Target, the transcriptional regulator MntR from Desulfobacterales: MQGLSENLENYLETILELQRENTVARVKDIAEKIGVLSGTVTSALRTLSEKGLVNYKPYSFITLTPEGERIAMEVLRRHHVIKDFLHCVLLLDEDRAEENACRMEHAMDKVAINRLVQFIDYVHQCPRAGEDWIANFNTFFSRNRIVESNCPDCLDKCMTRYSRKRTASDDTDISS

Starting minibinder: NELTEKEKFVIEYIEYAFKISVRSVKRAIEEFKRGEISEEELRRRLEKALEKFIKNVEWALSQ

This is the structural model for those sequences.
């Protein structure tokens, strides 16, 4: 099945974002948020409706179908993961993180962006990479070099924490 | 006894506005329980959801 274009995905995401801001989505609101004319929005919504992803309601009020919502949630999650990485790991301010997350999603194909999201998820979950690795990277970033003695100490601290978690049964509890 | 088309629209719009407000409140409570937001932020989110719901209702009634 051919995927939905990035432009149409942006419409679905925008509708969901309006709802999460407690705004019932209307053509005018969508047009303002995306920055296009209402006629352009109406044309995109017709295509999405034909694909079974949105419903037109009387008076230009728009809702998502269950499948449309599923896709919108997936797009929103990808955006959020990338934005959080830029903001919290790369220390870009909120506005720059938001803008560059959008740029990256437009510049990368779906395979590449999904692999990036998987990598970011891995970094946050991995005991060897998680919060300690991010903190060490921020130290490197501020000094533009690895501090001379930090790599051996960082590894030792990671091993010590891993051993402590094992002793506390945090790492040995495999509910699978 | 029977509702006009305009009355059906207003009711459907308000029901939908209520639904999205409830979803927003549920999401805020879940984030608070997970420690992702403070109590102050939770209160702000709840107040915003109510304010926006009222604005959605006012818009629908003005049509």
């Amino acid at each position: 099945m051919q995927g939905l274009s990035e432009n149409l995905e942006n419409y679905l995401e925008t509708i969901l974002e309006l709802q999460r801001e407690n705004t019932v989505a209307r053509v005018k609101d969508i047009a303002e948020k995306i920055g296009v004319l209402s006629g352009t929005v109406t044309s995109a919504l017709r295509t999405l409706s034909e694909k079974g992803l949105v419903n037109y309601k009387p008076y230009s009020f728009i809702t998502l179908t269950p499948e449309g919502e599923r896709i919108a949630m997936e797009v929103l999650r990808r955006h959020h993961v990338i934005k959080d990485f830029l903001h919290c790991v790369l220390l870009l301010d909120e506005d720059r993180a938001e803008e560059n997350a959008c740029r990256m999603e437009h510049a990368m194909d779906k395979v590449a962006i999904n692999r990036l999201v998987q990598f970011i998820d891995y970094v946050h979950q991995c005991p060897r990479a998680g919060e300690d690795w991010i903190a060490n990277f921020n130290t490197f970033f501020s000094r533009n070099r690895i501090v001379e003695s930090n790599c051996p100490d960082c590894l030792d601290k990671c091993m010590t924490r891993y051993s402590r978690k094992r002793t506390a049964s945090d790492d040995t509890d495999i509910s699978s | 006894n029977e509702l006009t088309e305009k009355e059906k629209f207003v009711i459907e719009y308000i029901e939908y506005a209520f639904k999205i407000s409830v979803r927003s409140v549920k999401r805020a409570i879940e984030e608070f329980k997970r420690g992702e937001i403070s109590e102050e932020e939770l209160r702000r989110r709840l107040e915003k959801a109510l304010e926006k719901f009222i604005k959605n209702v006012e818009w629908a009634l003005s049509q």

The site combines target loop residues N22, T23, V24, R26, Y59, S60, F61 and T63 with helical Q19, R20, E21 and E69. The binder's first helix makes most of the contacts, while its second reaches target N22 and R26. All structures and outcomes here are computed, and none has been tested experimentally. Replacements are always in the binder, and each design builds on the running best, initially the starting sequence.

As far as binding the target goes, Y13→M/K48→R is predicted to be very detrimental. Y13 lies against target V24 and F61, whereas K48 only grazes target N22. The variant has no reliable pose. Losing an aromatic ring from that hydrophobic patch is the likelier cause, though the replacements come together.

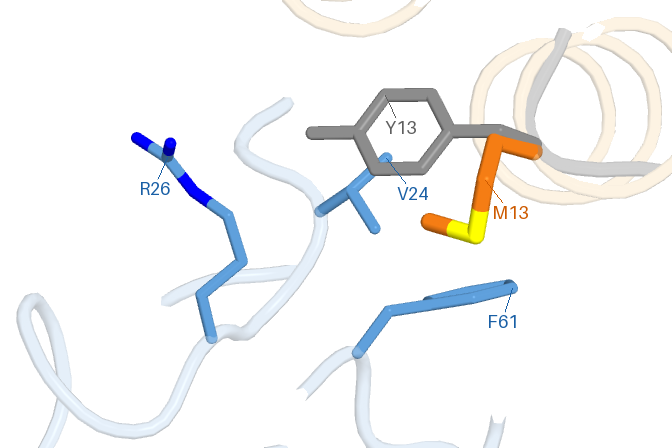
Y13→M overlaid on the earlier pose near target V24, R26 and F61, with old side chains gray, new ones orange and target residues blue. Here and below, any dashes link polar atoms that lie close in one sampled model; the text follows the consensus of the predictions, so the two can differ.

The binder bearing E12→W/K52→Y is predicted to engage the target far less tightly than the running best does. E12 touches target F61 and forms a salt bridge with target K57, and K52 rests on target N22. No dependable pose emerges, and either ring might fit poorly where a flexible, charged chain sat.

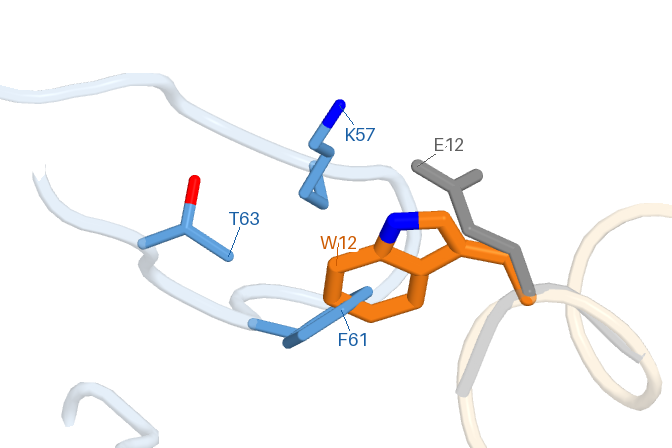
E12→W overlaid on the earlier pose near target K57, F61 and T63.

For binding to the target, I20→V is strongly detrimental in the prediction. I20 nestles among target Q19, N22, T23 and V24. Valine is just one carbon shorter, yet the binder no longer docks convincingly, which suggests this spot needs isoleucine's full reach.

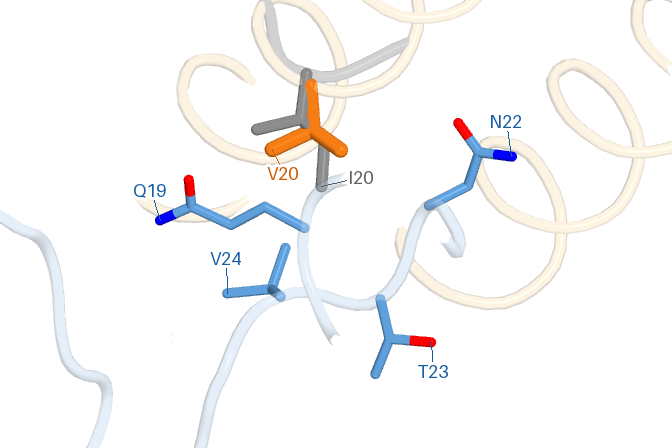
I20→V overlaid on the earlier pose near target Q19, N22, T23 and V24.

The computed outcome of K6→L/I20→T is a greatly destabilized complex, with no trustworthy pose. K6 has no persistent target contact to lose. Threonine is as short as valine and more polar, so position 20 is the natural suspect.

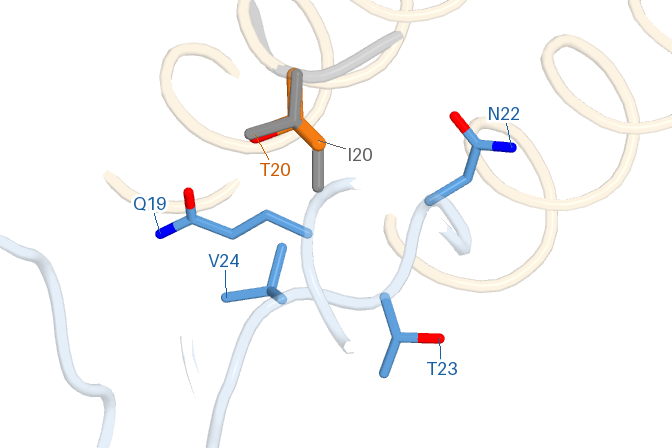
I20→T overlaid on the earlier pose near target Q19, N22, T23 and V24.

Y13→R/K48→E is worth a look, because it severely impairs predicted binding. The pose is unresolved, but arginine would put a charge where tyrosine covers target V24 and F61. That probably matters more than reversing the charge at peripheral K48.

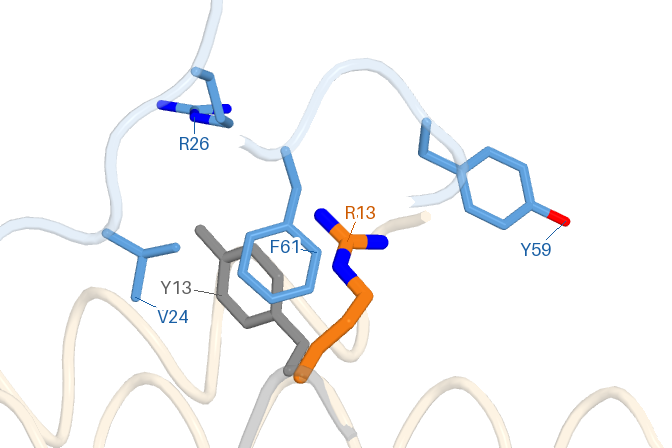
Y13→R overlaid on the earlier pose near target V24, R26, Y59 and F61.

Predicted affinity following Y16→R, with the running best as reference, drops sharply. Y16 hydrogen-bonds to target Q19 and packs against target V24, F61 and T63. Arginine can donate hydrogen bonds but presumably cannot stand in for the ring, and no credible pose remains.

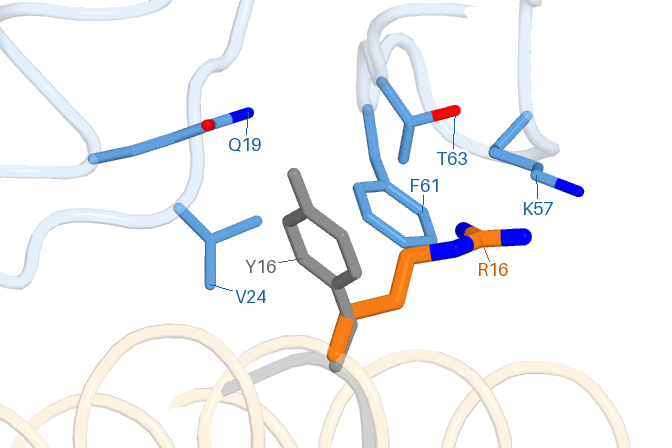
Y16→R overlaid on the earlier pose near target Q19, V24, K57, F61 and T63.

As far as modelled binding goes, R23→A/R27→Q is detrimental. R23 forms a salt bridge with target E69. R27 lies along target R20 and hydrogen-bonds to its backbone despite their like charges. The variant's placement is uncertain, and either loss could be responsible.

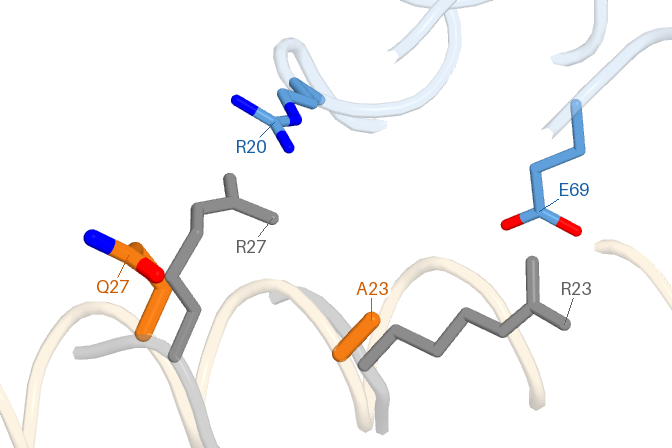
R23→A and R27→Q with target R20 and E69.

The binder bearing K48→R alone is expected to engage the target about as tightly as the running best does. Both side chains are positive and merely brush target N22. This points to Y13→M as the trouble in the first design.

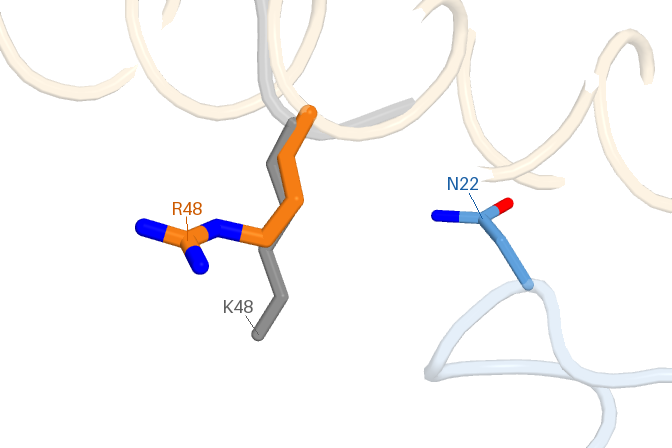
K48→R with target N22.

For predicted binding, R23→D is roughly neutral. The salt bridge to target E69 goes, aspartate finds no lasting partner, and Y16 gains packing against target Q19. The bridge looks dispensable, which shifts suspicion toward R27→Q in the earlier pair. The starting sequence remains the running best.

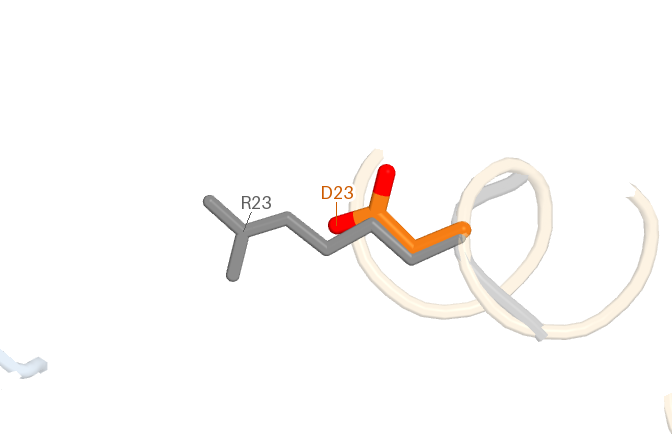
R23→D with the old binder overlaid on the new pose and no target residue close enough to draw.

S24→W/R27→D greatly destabilizes the modelled complex and leaves no clear pose. Little S24 hydrogen-bonds to target N22, where tryptophan may be too big. Aspartate might seem a good partner for target R20, but it lacks arginine's reach and cannot donate the hydrogen bond to that backbone.

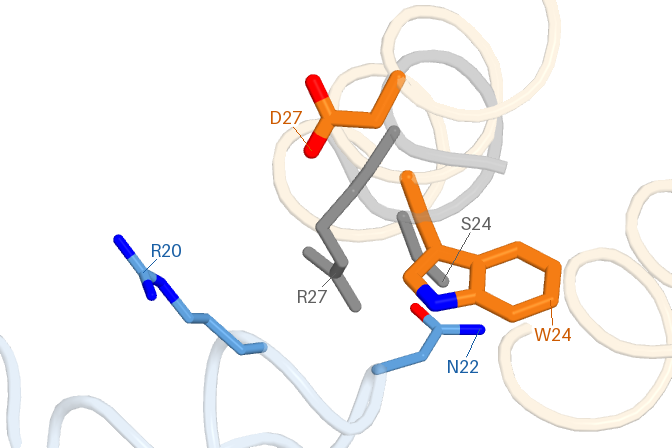
S24→W and R27→D with target R20 and N22.

K6→R/K48→R deserves a look, because it improves predicted binding. Neither arginine holds a steady target contact, and the binder loses F9's packing on target Y59 and E12's packing and salt bridge with target K57, so the contacts don't explain the gain. K48→R alone was neutral, implicating K6→R or the combination. Both carry forward in the new running best.

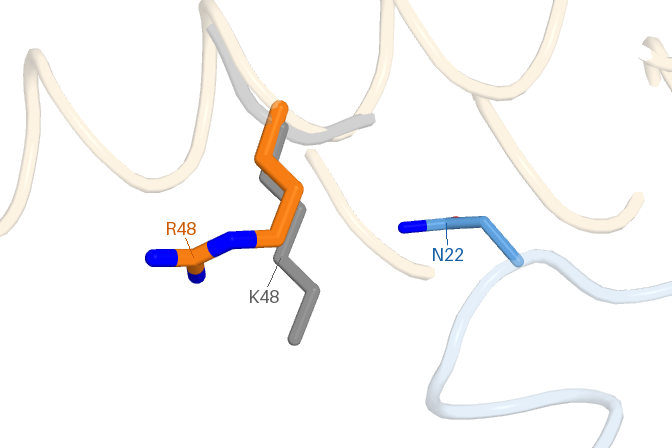
K48→R with target N22.

Computed affinity following S24→L/K52→Y falls far below that of the running best. There, S24 hydrogen-bonds to target N22, while K52 packs on it and hydrogen-bonds to target T23. The variant finds no settled pose, perhaps because bulkier, greasier groups suit this polar loop poorly.

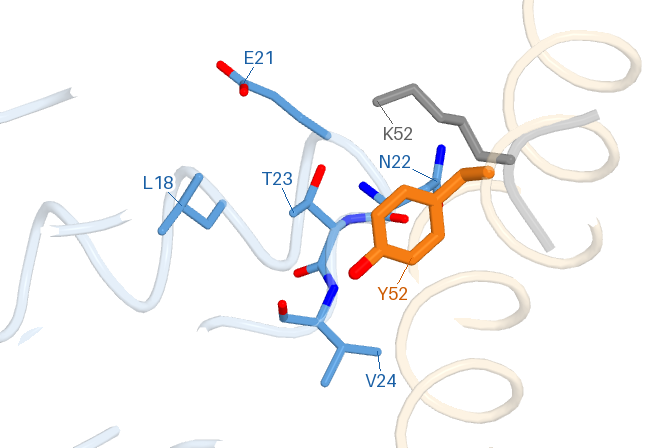
K52→Y overlaid on the earlier pose near target L18, E21, N22, T23 and V24.

Where binding is concerned, E12→L/Y16→W is predicted to be highly detrimental. E12 now only packs on target F61. Tryptophan keeps position 16 aromatic, but is larger and lacks the hydroxyl for bonding to target Q19. That is a plausible cause, though the pose is unreliable and leucine may contribute.

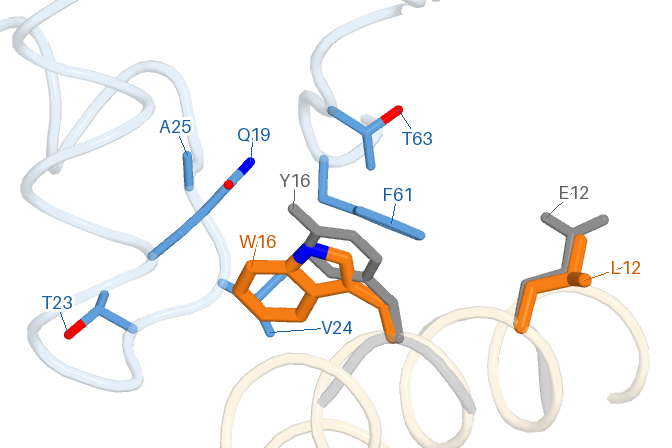
E12→L and Y16→W overlaid on the earlier pose near target Q19, T23, V24, A25, F61 and T63.

The binder bearing A17→I/R27→E should, by the prediction, engage the target much less tightly than the running best does. A17 just skims target V24, and isoleucine may crowd it. Glutamate gives up R27's hydrogen bond to the target R20 backbone. With no firm pose, I can't separate these effects.

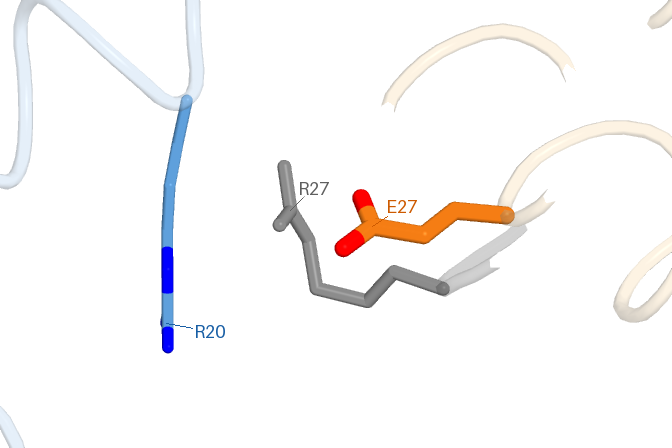
R27→E with target R20.

For binding to the target, Y13→M/I20→N comes out as very detrimental in the model, with no convincing pose. It removes the ring against target V24 and F61 and puts a polar amide in isoleucine's niche, probably weakening two neighboring hydrophobic contacts at once.

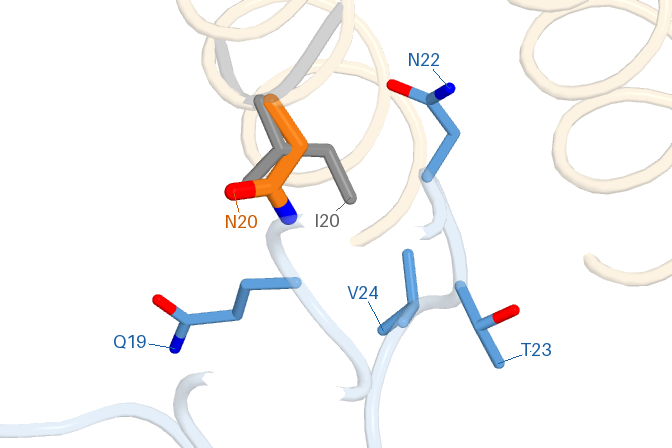
I20→N overlaid on the earlier pose near target Q19, N22, T23 and V24.

The predicted outcome of Y13→Q/R27→K is a much less stable complex, whose pose is undetermined. Glutamine is a poor cover for target V24 and F61. Lysine keeps the charge beside target R20 but lacks arginine's flat guanidinium group, so either replacement could hurt.

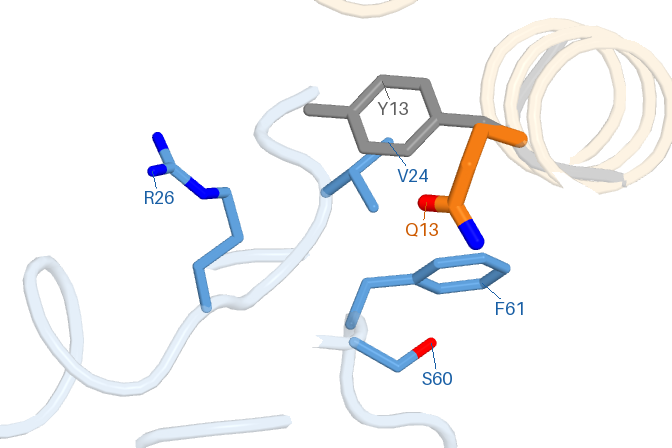
Y13→Q overlaid on the earlier pose near target V24, R26, S60 and F61.

S24→N is worth a look, because it improves modelled binding. Asparagine keeps the hydrogen bond to target N22, adds one to the target Q19 backbone and packs on target R20, although R27 loses its backbone hydrogen bond. A slightly longer polar group seems to bridge this rim better than serine. It joins the running best.

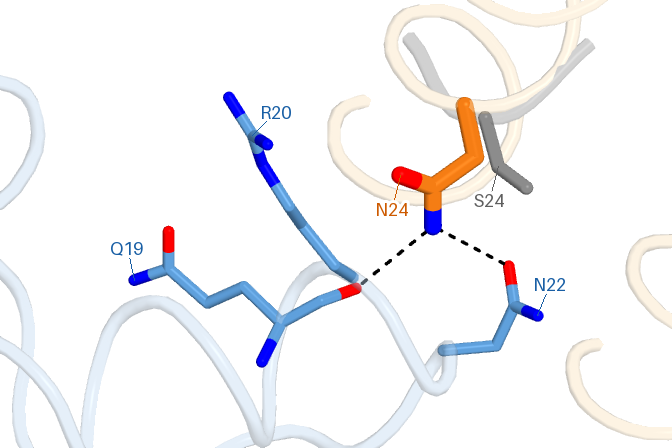
S24→N with target Q19, R20 and N22.

Predicted affinity following E39→R/A49→L rises relative to the running best. Position 39 has no stable target contact either way. A49 hardly reaches target N22, whereas L49 packs on it and makes a backbone hydrogen bond with it. Binder S21 also gains hydrogen bonds to target N22, and F9 gains packing on target S60. Leucine is the likelier contributor, but it isn't tested alone. Both replacements are kept.

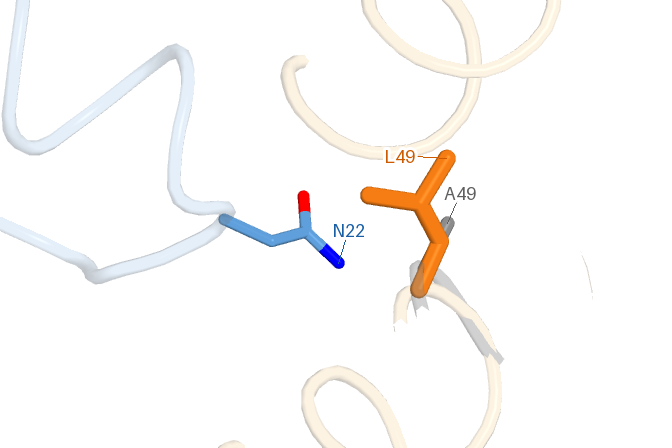
A49→L with target N22.

That makes the overall best K6→R/S24→N/E39→R/K48→R/A49→L. It is predicted to bind far better than the starting design, with a confidently modelled interface in which R27 again hydrogen-bonds to the target R20 backbone.

Final sequence: NELTEREKFVIEYIEYAFKISVRNVKRAIEEFKRGEISREELRRRLERLLEKFIKNVEWALSQ

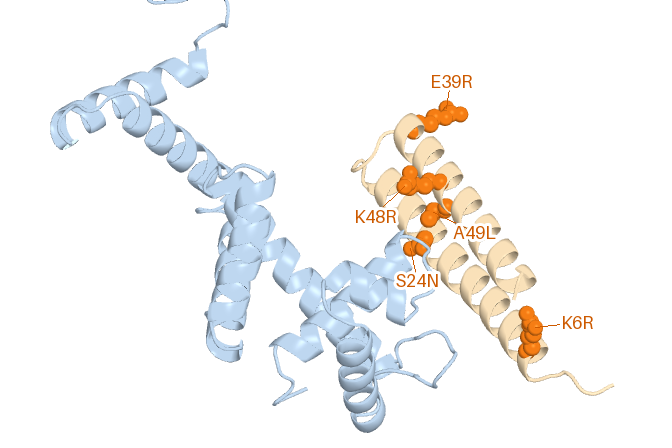
The whole final complex, with the target pale blue, the binder pale orange and side chains that differ from the start as orange spheres.

For this target, the predictions favor a closely fitted hydrophobic center: tyrosines at binder positions 13 and 16 over target V24 and F61, with Y16 also bonding to target Q19, and isoleucine at 20. The evidence is firmest for 16 and 20, since 13 is only ever replaced alongside another residue.

Around that center, they favor surrounding target N22 with hydrogen bonds from binder S21, N24 and N56, plus packing from L49 and K52. Arginine at 27 is worth keeping against target R20, though it too is changed only in pairs. The salt bridges to target E69 and K57 appear optional, and the arginines at 6, 39 and 48 have no evident contact role. The things to avoid are shortening I20, giving up either central tyrosine and, more tentatively, bulky hydrophobes at 24, tyrosine at 52 or acids at 27.